Exploring a nanobody interface on the predicted regulator AlpA

The surface this nanobody covers is mostly a long loop, with helix and strand residues at its edges. It offers charged side chains, exposed backbone and a hydrophobic stretch rich in proline. It belongs to AlpA, a predicted DNA-binding transcriptional regulator from Parafrankia. Every structure and ranking here is computed, and none has been checked by experiment.

Target sequence: MKDDPAENSPGDSPEQAPVQLSSVGYVMHALGVSRTRAYYITDRHVGEKAFPLPFGVLYQGAGDTDRKHARVWLRSDVDAWLDRHHAGWRDTVDT

Starting nanobody: QVQLVESGGGLVQPGRSLRLSCAASGYSVEFYSNAWYRQAPGKQRELVASISSSGYTDYADSVKGRFTISRDNGKNTVYLQMNSLKPEDTAVYYCNVGGPNYWGQGTQVTVSS

Numbering runs sequentially along each chain and follows no antibody scheme. Mutations are always in the binder, and each design is built on the running best and compared with it. At the start, the binder's CDR1 lies along the target's F51 to P54, its CDR2 gathers around the target's D43 and R44, and its CDR3 reaches the target's L53.

What happens with F to Y at position 31 and S to R at position 53?

Prediction: The design ranks lower. The binder's F31 rests against the target's V57 and H69, while its S53 hydrogen bonds to the target's D43. Arginine might seem a natural partner for aspartate, but it may be too long for this close approach. The mutant has no reliable pose to show which mutation matters.

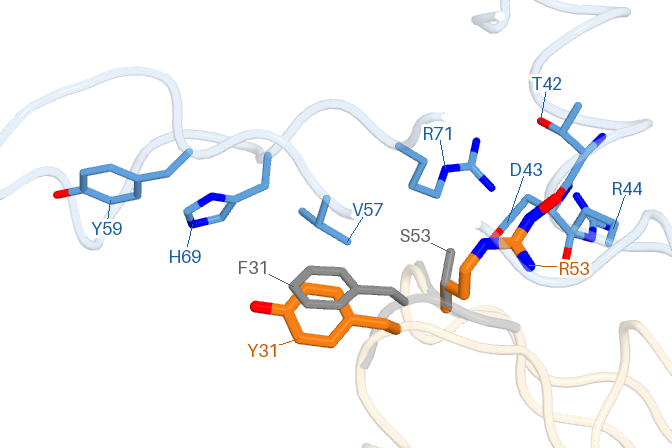
F to Y at position 31 and S to R at position 53 near target D43, V57 and H69, with old side chains gray, new ones orange and target residues blue. Dashes in these pictures mark polar contacts in a single prediction; the description keeps to bonds found in a majority of the models.

How about S to W at position 52, G to D at position 99 and Y to F at position 102?

Prediction: This one ranks far lower, and its placement is uncertain. The binder's S52 sits against the target's D43 and hydrogen bonds to it, so tryptophan probably crowds the spot. In CDR3, a charge arrives where glycine grazed the target's G47 and A50, and the ring contacting the target's L53 loses its hydroxyl.

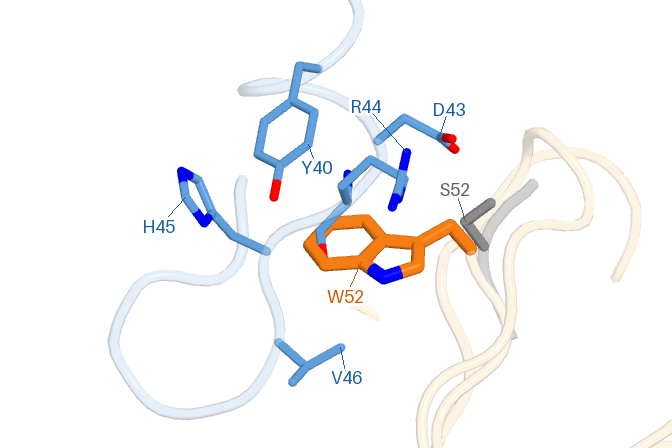
S to W at position 52, overlaid on the earlier pose near target D43 and R44.

What follows from Y to R at position 32, V to A at position 97 and G to P at position 99?

Prediction: It ranks much worse, with no dependable pose. The binder's Y32 lies along the target's F51 to P54 and hydrogen bonds to the F51 backbone. A charged, flexible arginine is probably a poor substitute on that hydrophobic stretch. The other mutations alter CDR3 residues that only brush the target.

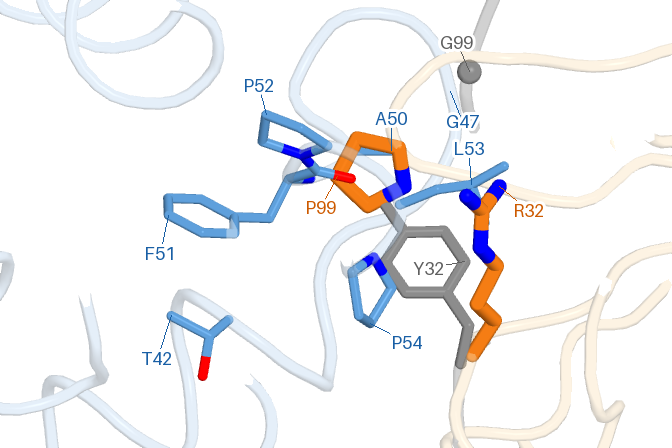
Y to R at position 32 and G to P at position 99, overlaid on the earlier pose near target F51 to P54.

Does the ranking move with S to P at position 52 and G to A at position 98?

Prediction: The design ranks far lower and cannot be placed with confidence. Proline may distort CDR2 where it meets the target's D43. The binder's G98 hardly contacts the target's A50, but even an added methyl group could restrict the shape of CDR3.

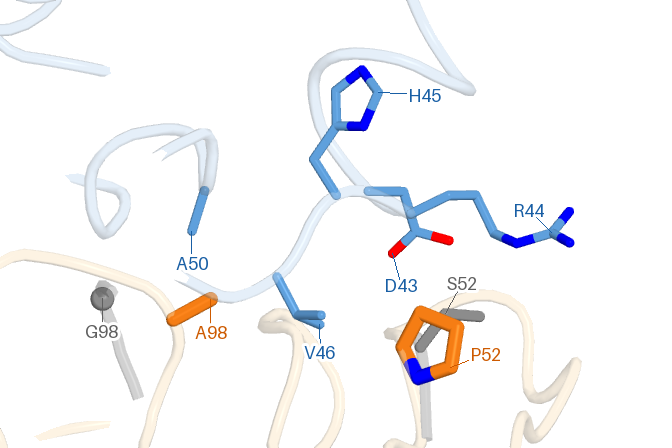
S to P at position 52 and G to A at position 98, overlaid on the earlier pose near target D43 and A50.

What about S to Q at position 52, Y to Q at position 56 and G to D at position 98?

Prediction: The trio ranks much lower, leaving the pose unresolved. Glutamine is polar like serine, but may need more room than there is beside the target's D43. The design also removes the binder's ring from the target's R44 and puts a charge near the target's nonpolar A50.

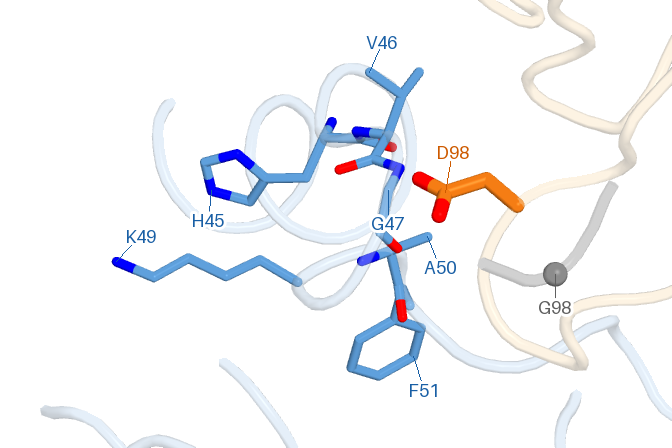
G to D at position 98, overlaid on the earlier pose near target G47 and A50.

How do Y to L at position 32 and G to F at position 98 fare?

Prediction: Together they rank far worse, and no convincing complex emerges. Leucine keeps binder position 32 hydrophobic, but lacks both the flat ring and the hydroxyl that can reach the target's F51 backbone. Phenylalanine adds considerable bulk near the target's A50. Either could be responsible.

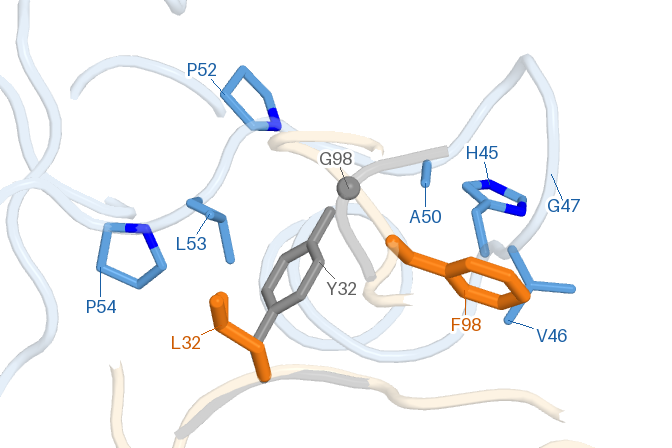
Y to L at position 32 and G to F at position 98, overlaid on the earlier pose near target A50, P52 and L53.

What comes of S to N at position 52, Y to F at position 56 and Y to I at position 102?

Prediction: This design ranks much worse, with an uncertain pose. Phenylalanine preserves the ring that meets the target's R44, so suspicion falls more on the other mutations. Asparagine enlarges the residue against the target's D43, and isoleucine replaces the ring on the target's L53.

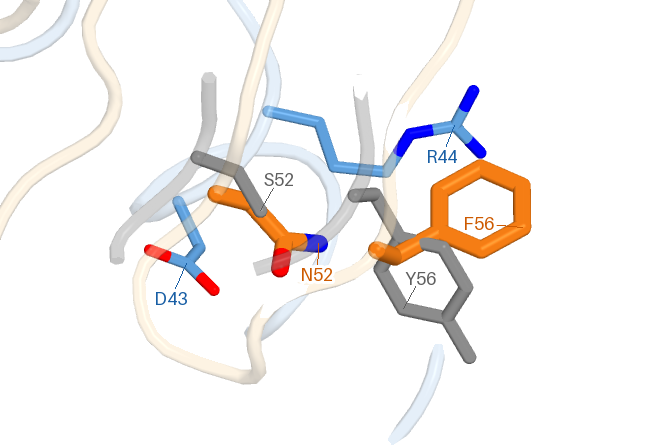
S to N at position 52 and Y to F at position 56, near target D43 and R44.

And S to K at position 33 with Y to A at position 56?

Prediction: The pair ranks far lower and has no trustworthy placement. The binder's S33 hydrogen bonds to the backbone of the target's D43, and lysine's charged tip may not suit that pocket. Alanine meanwhile strips away most of the surface that rested on the target's R44.

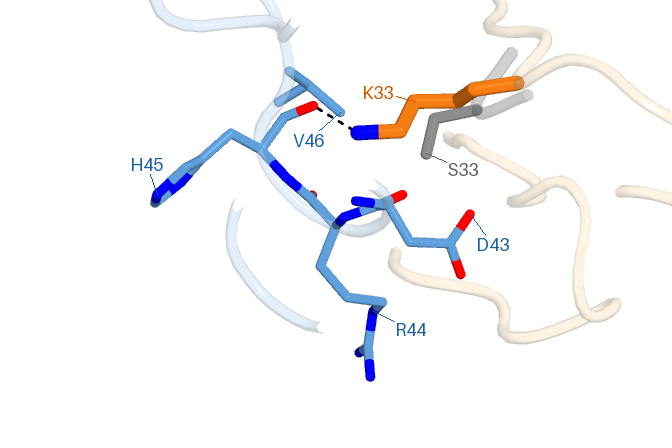
S to K at position 33, near target D43 to V46.

What if S to K at position 33 comes with G to V at position 98 and Y to M at position 102?

Prediction: Again the design ranks far lower, without a settled pose. The binder keeps Y56 this time, which adds to the suspicion about lysine near the target's D43. Still, a branched valine by the target's A50, or the loss of the ring on the target's L53, could also explain it.

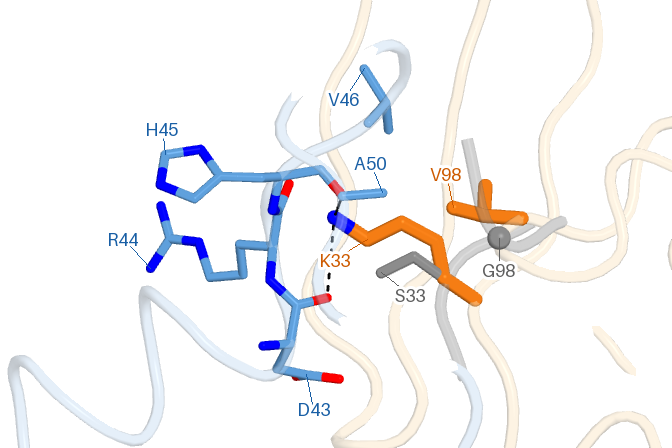
S to K at position 33 and G to V at position 98, near target D43, V46 and A50.

Where do S to R at position 52 and G to K at position 99 land?

Prediction: They rank much worse, and the binder's location is unclear. Arginine could in principle pair with the target's D43, but probably cannot fit where serine sat. Lysine brings a long, charged chain to a spot that skimmed the target's G47 and A50.

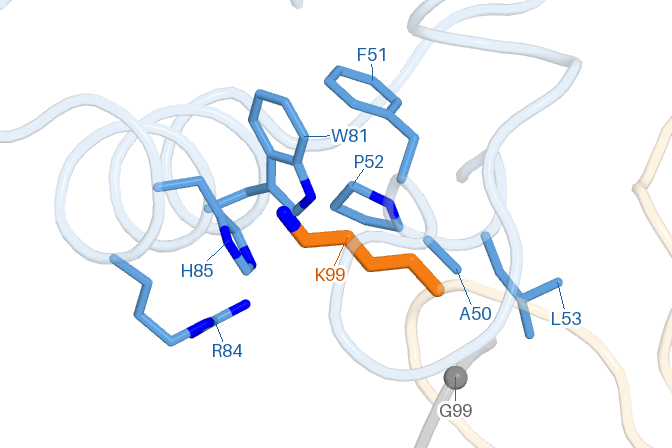
G to K at position 99, overlaid on the earlier pose near target A50, W81 and R84.

What is the effect of Y to F at position 56 and G to N at position 99?

Prediction: The design ranks higher and becomes the running best, carrying both mutations forward. The binder's F56 rests on the target's R44 as tyrosine did. Where glycine made only glancing contact, the binder's N99 hydrogen bonds to the target's A50 backbone, lies against A50, F51 and P52, and forms a backbone-to-backbone hydrogen bond with L53. A compact, neutral amide seems well suited to this exposed backbone, though neither mutation is tested alone.

Other contacts shift too. The binder's Y27 and P100 now meet the target's L53, its Y102 leaves that residue, and its framework Y37 loses a hydrogen bond to the target's G47 backbone.

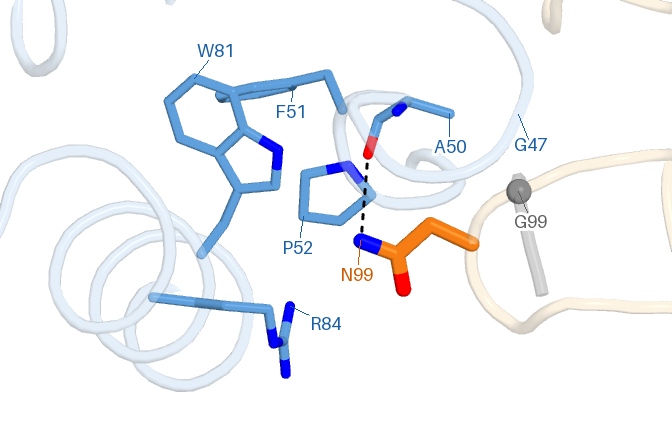
G to N at position 99, near target A50, F51 and P52.

What happens with Y to N at position 27, F to V at position 31 and P to R at position 100?

Prediction: It ranks far below the running best, with no reliable pose. The binder's Y27 and P100 both lie on the target's L53, and polar replacements probably suit that leucine poorly. Valine also offers less surface than phenylalanine to the target's V57 and H69.

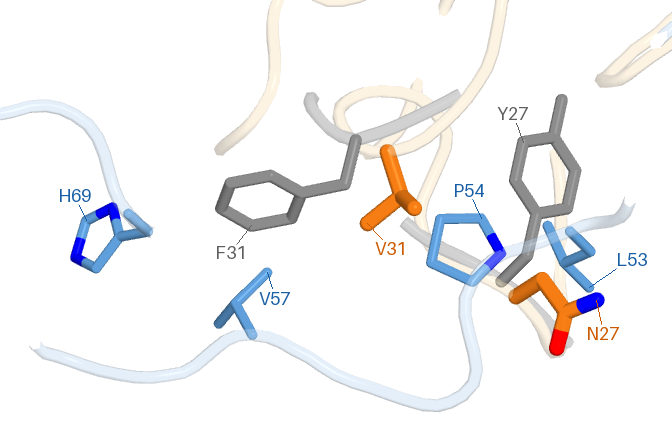
Y to N at position 27 and F to V at position 31, overlaid on the earlier pose near target L53, V57 and H69.

How about S to I at position 33, S to W at position 50 and N to Y at position 99?

Prediction: This combination ranks much lower and cannot be positioned reliably. Isoleucine has no polar group to offer the target's D43 backbone, and tryptophan adds bulk where serine just reached the target's V46. Tyrosine is unlikely to reproduce asparagine's close fit at the target's A50.

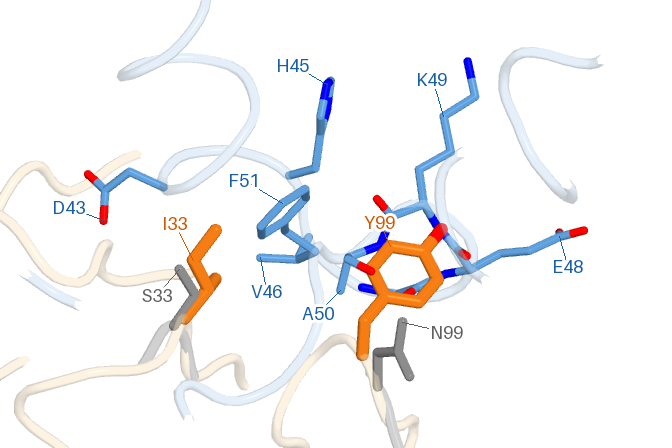
S to I at position 33 and N to Y at position 99, overlaid on the earlier pose near target D43, V46 and A50.

What do Y to F at position 32, F to E at position 56 and N to L at position 99 do?

Prediction: They rank far worse, leaving the complex in doubt. The mutations at binder positions 32 and 99 roughly preserve shape, but remove polar groups that can bond to the backbone of the target's F51 and A50. Glutamate replaces the ring on the target's R44, and any attraction between their charges evidently does not rescue the design.

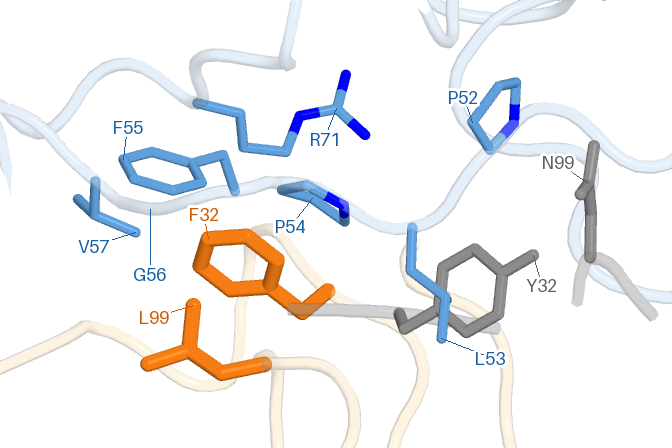
Y to F at position 32 and N to L at position 99, near target P52, L53 and P54.

Where does a design with Y to F at position 27, S to N at position 50 and N to H at position 99 rank?

Prediction: Much lower, and with no clear placement. Phenylalanine keeps a ring available for the target's L53, so it looks the mildest mutation. Histidine can form hydrogen bonds, but its ring may not match asparagine's geometry at the target's A50. The larger residue near the target's V46 may also contribute.

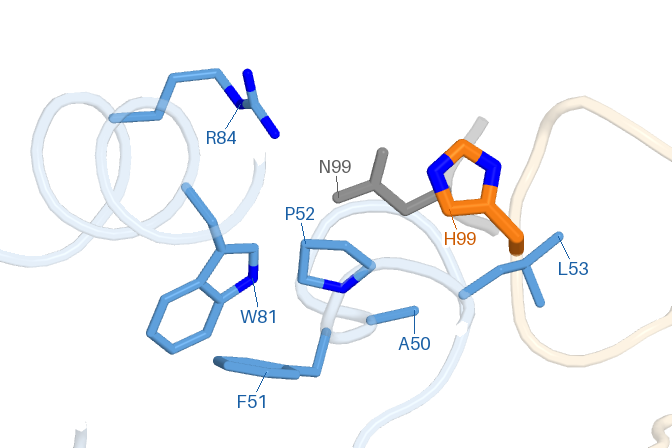
N to H at position 99, near target A50 to L53.

What about Y to F at position 27, S to Q at position 33 and S to A at position 52?

Prediction: This design ranks better, and all three mutations pass into the new running best. The binder's F27 stays on the target's L53. Its Q33 trades serine's hydrogen bond to the target's D43 backbone for one to the H45 backbone, and lies against D43 and V46. Its A52 still touches the target's D43 without serine's hydrogen bond, suggesting that small size matters more there than polarity. Glutamine's extra reach may help, but the credit cannot be divided.

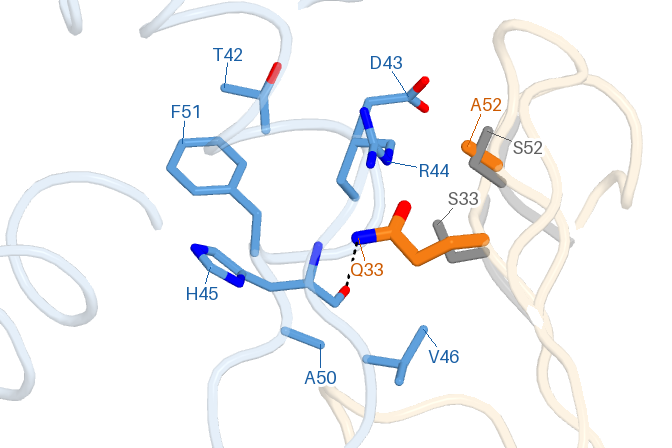
S to Q at position 33 and S to A at position 52, near target D43, H45 and V46.

How do F to G at position 27 and Y to D at position 32 compare?

Prediction: The design ranks far worse and yields no credible pose. Glycine removes a ring from the target's L53, while aspartate puts a short, charged group where tyrosine spanned the target's F51 to P54. Much of that hydrophobic stretch probably loses its cover.

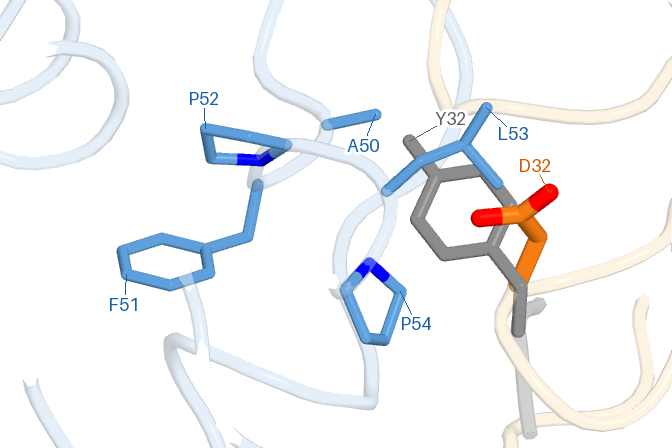
Y to D at position 32, overlaid on the earlier pose near target F51 to P54.

The best design overall carries Y to F at position 27, S to Q at position 33, S to A at position 52, Y to F at position 56 and G to N at position 99. It ranks far higher than the start, and its predicted interface is moderately confident.

Final nanobody: QVQLVESGGGLVQPGRSLRLSCAASGFSVEFYQNAWYRQAPGKQRELVASIASSGFTDYADSVKGRFTISRDNGKNTVYLQMNSLKPEDTAVYYCNVGNPNYWGQGTQVTVSS

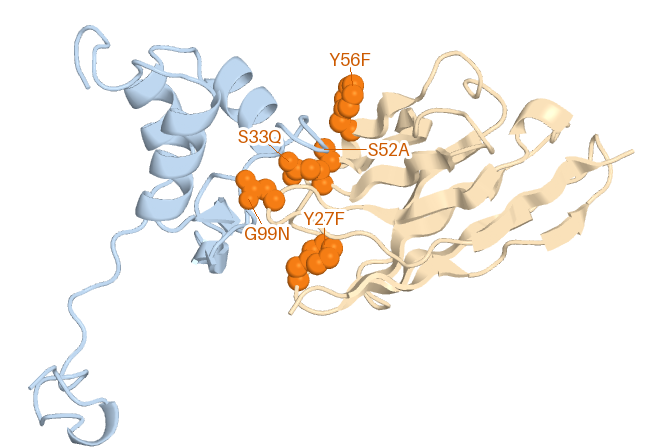
The final complex, with the target pale blue, the binder pale orange and side chains that differ from the start as orange spheres.

So what does this target want? Along its F51 to P54 stretch, the predictions favor rings and neutral hydrogen bonding groups: binder Y32 for both surface and backbone contact, F27 and P100 on the target's L53, and N99 against the backbone of the target's A50 and L53. Nearby, binder F31 covers the target's V57 and H69.

Around the target's D43, they favor a small residue at binder position 52, hydrogen bonding serines at 53 and 54, and a neutral glutamine at 33 that reaches the target's H45 backbone. An aromatic ring at binder position 56 suits the target's R44, while binder A35 and L47 meet the target's V46.

The predictions argue against bulk or proline at binder position 52, replacing Y32 or G98, and adding charges at the interface, even opposite a complementary one. Because every design combines mutations, these are patterns across designs and remain uncertain for any single residue.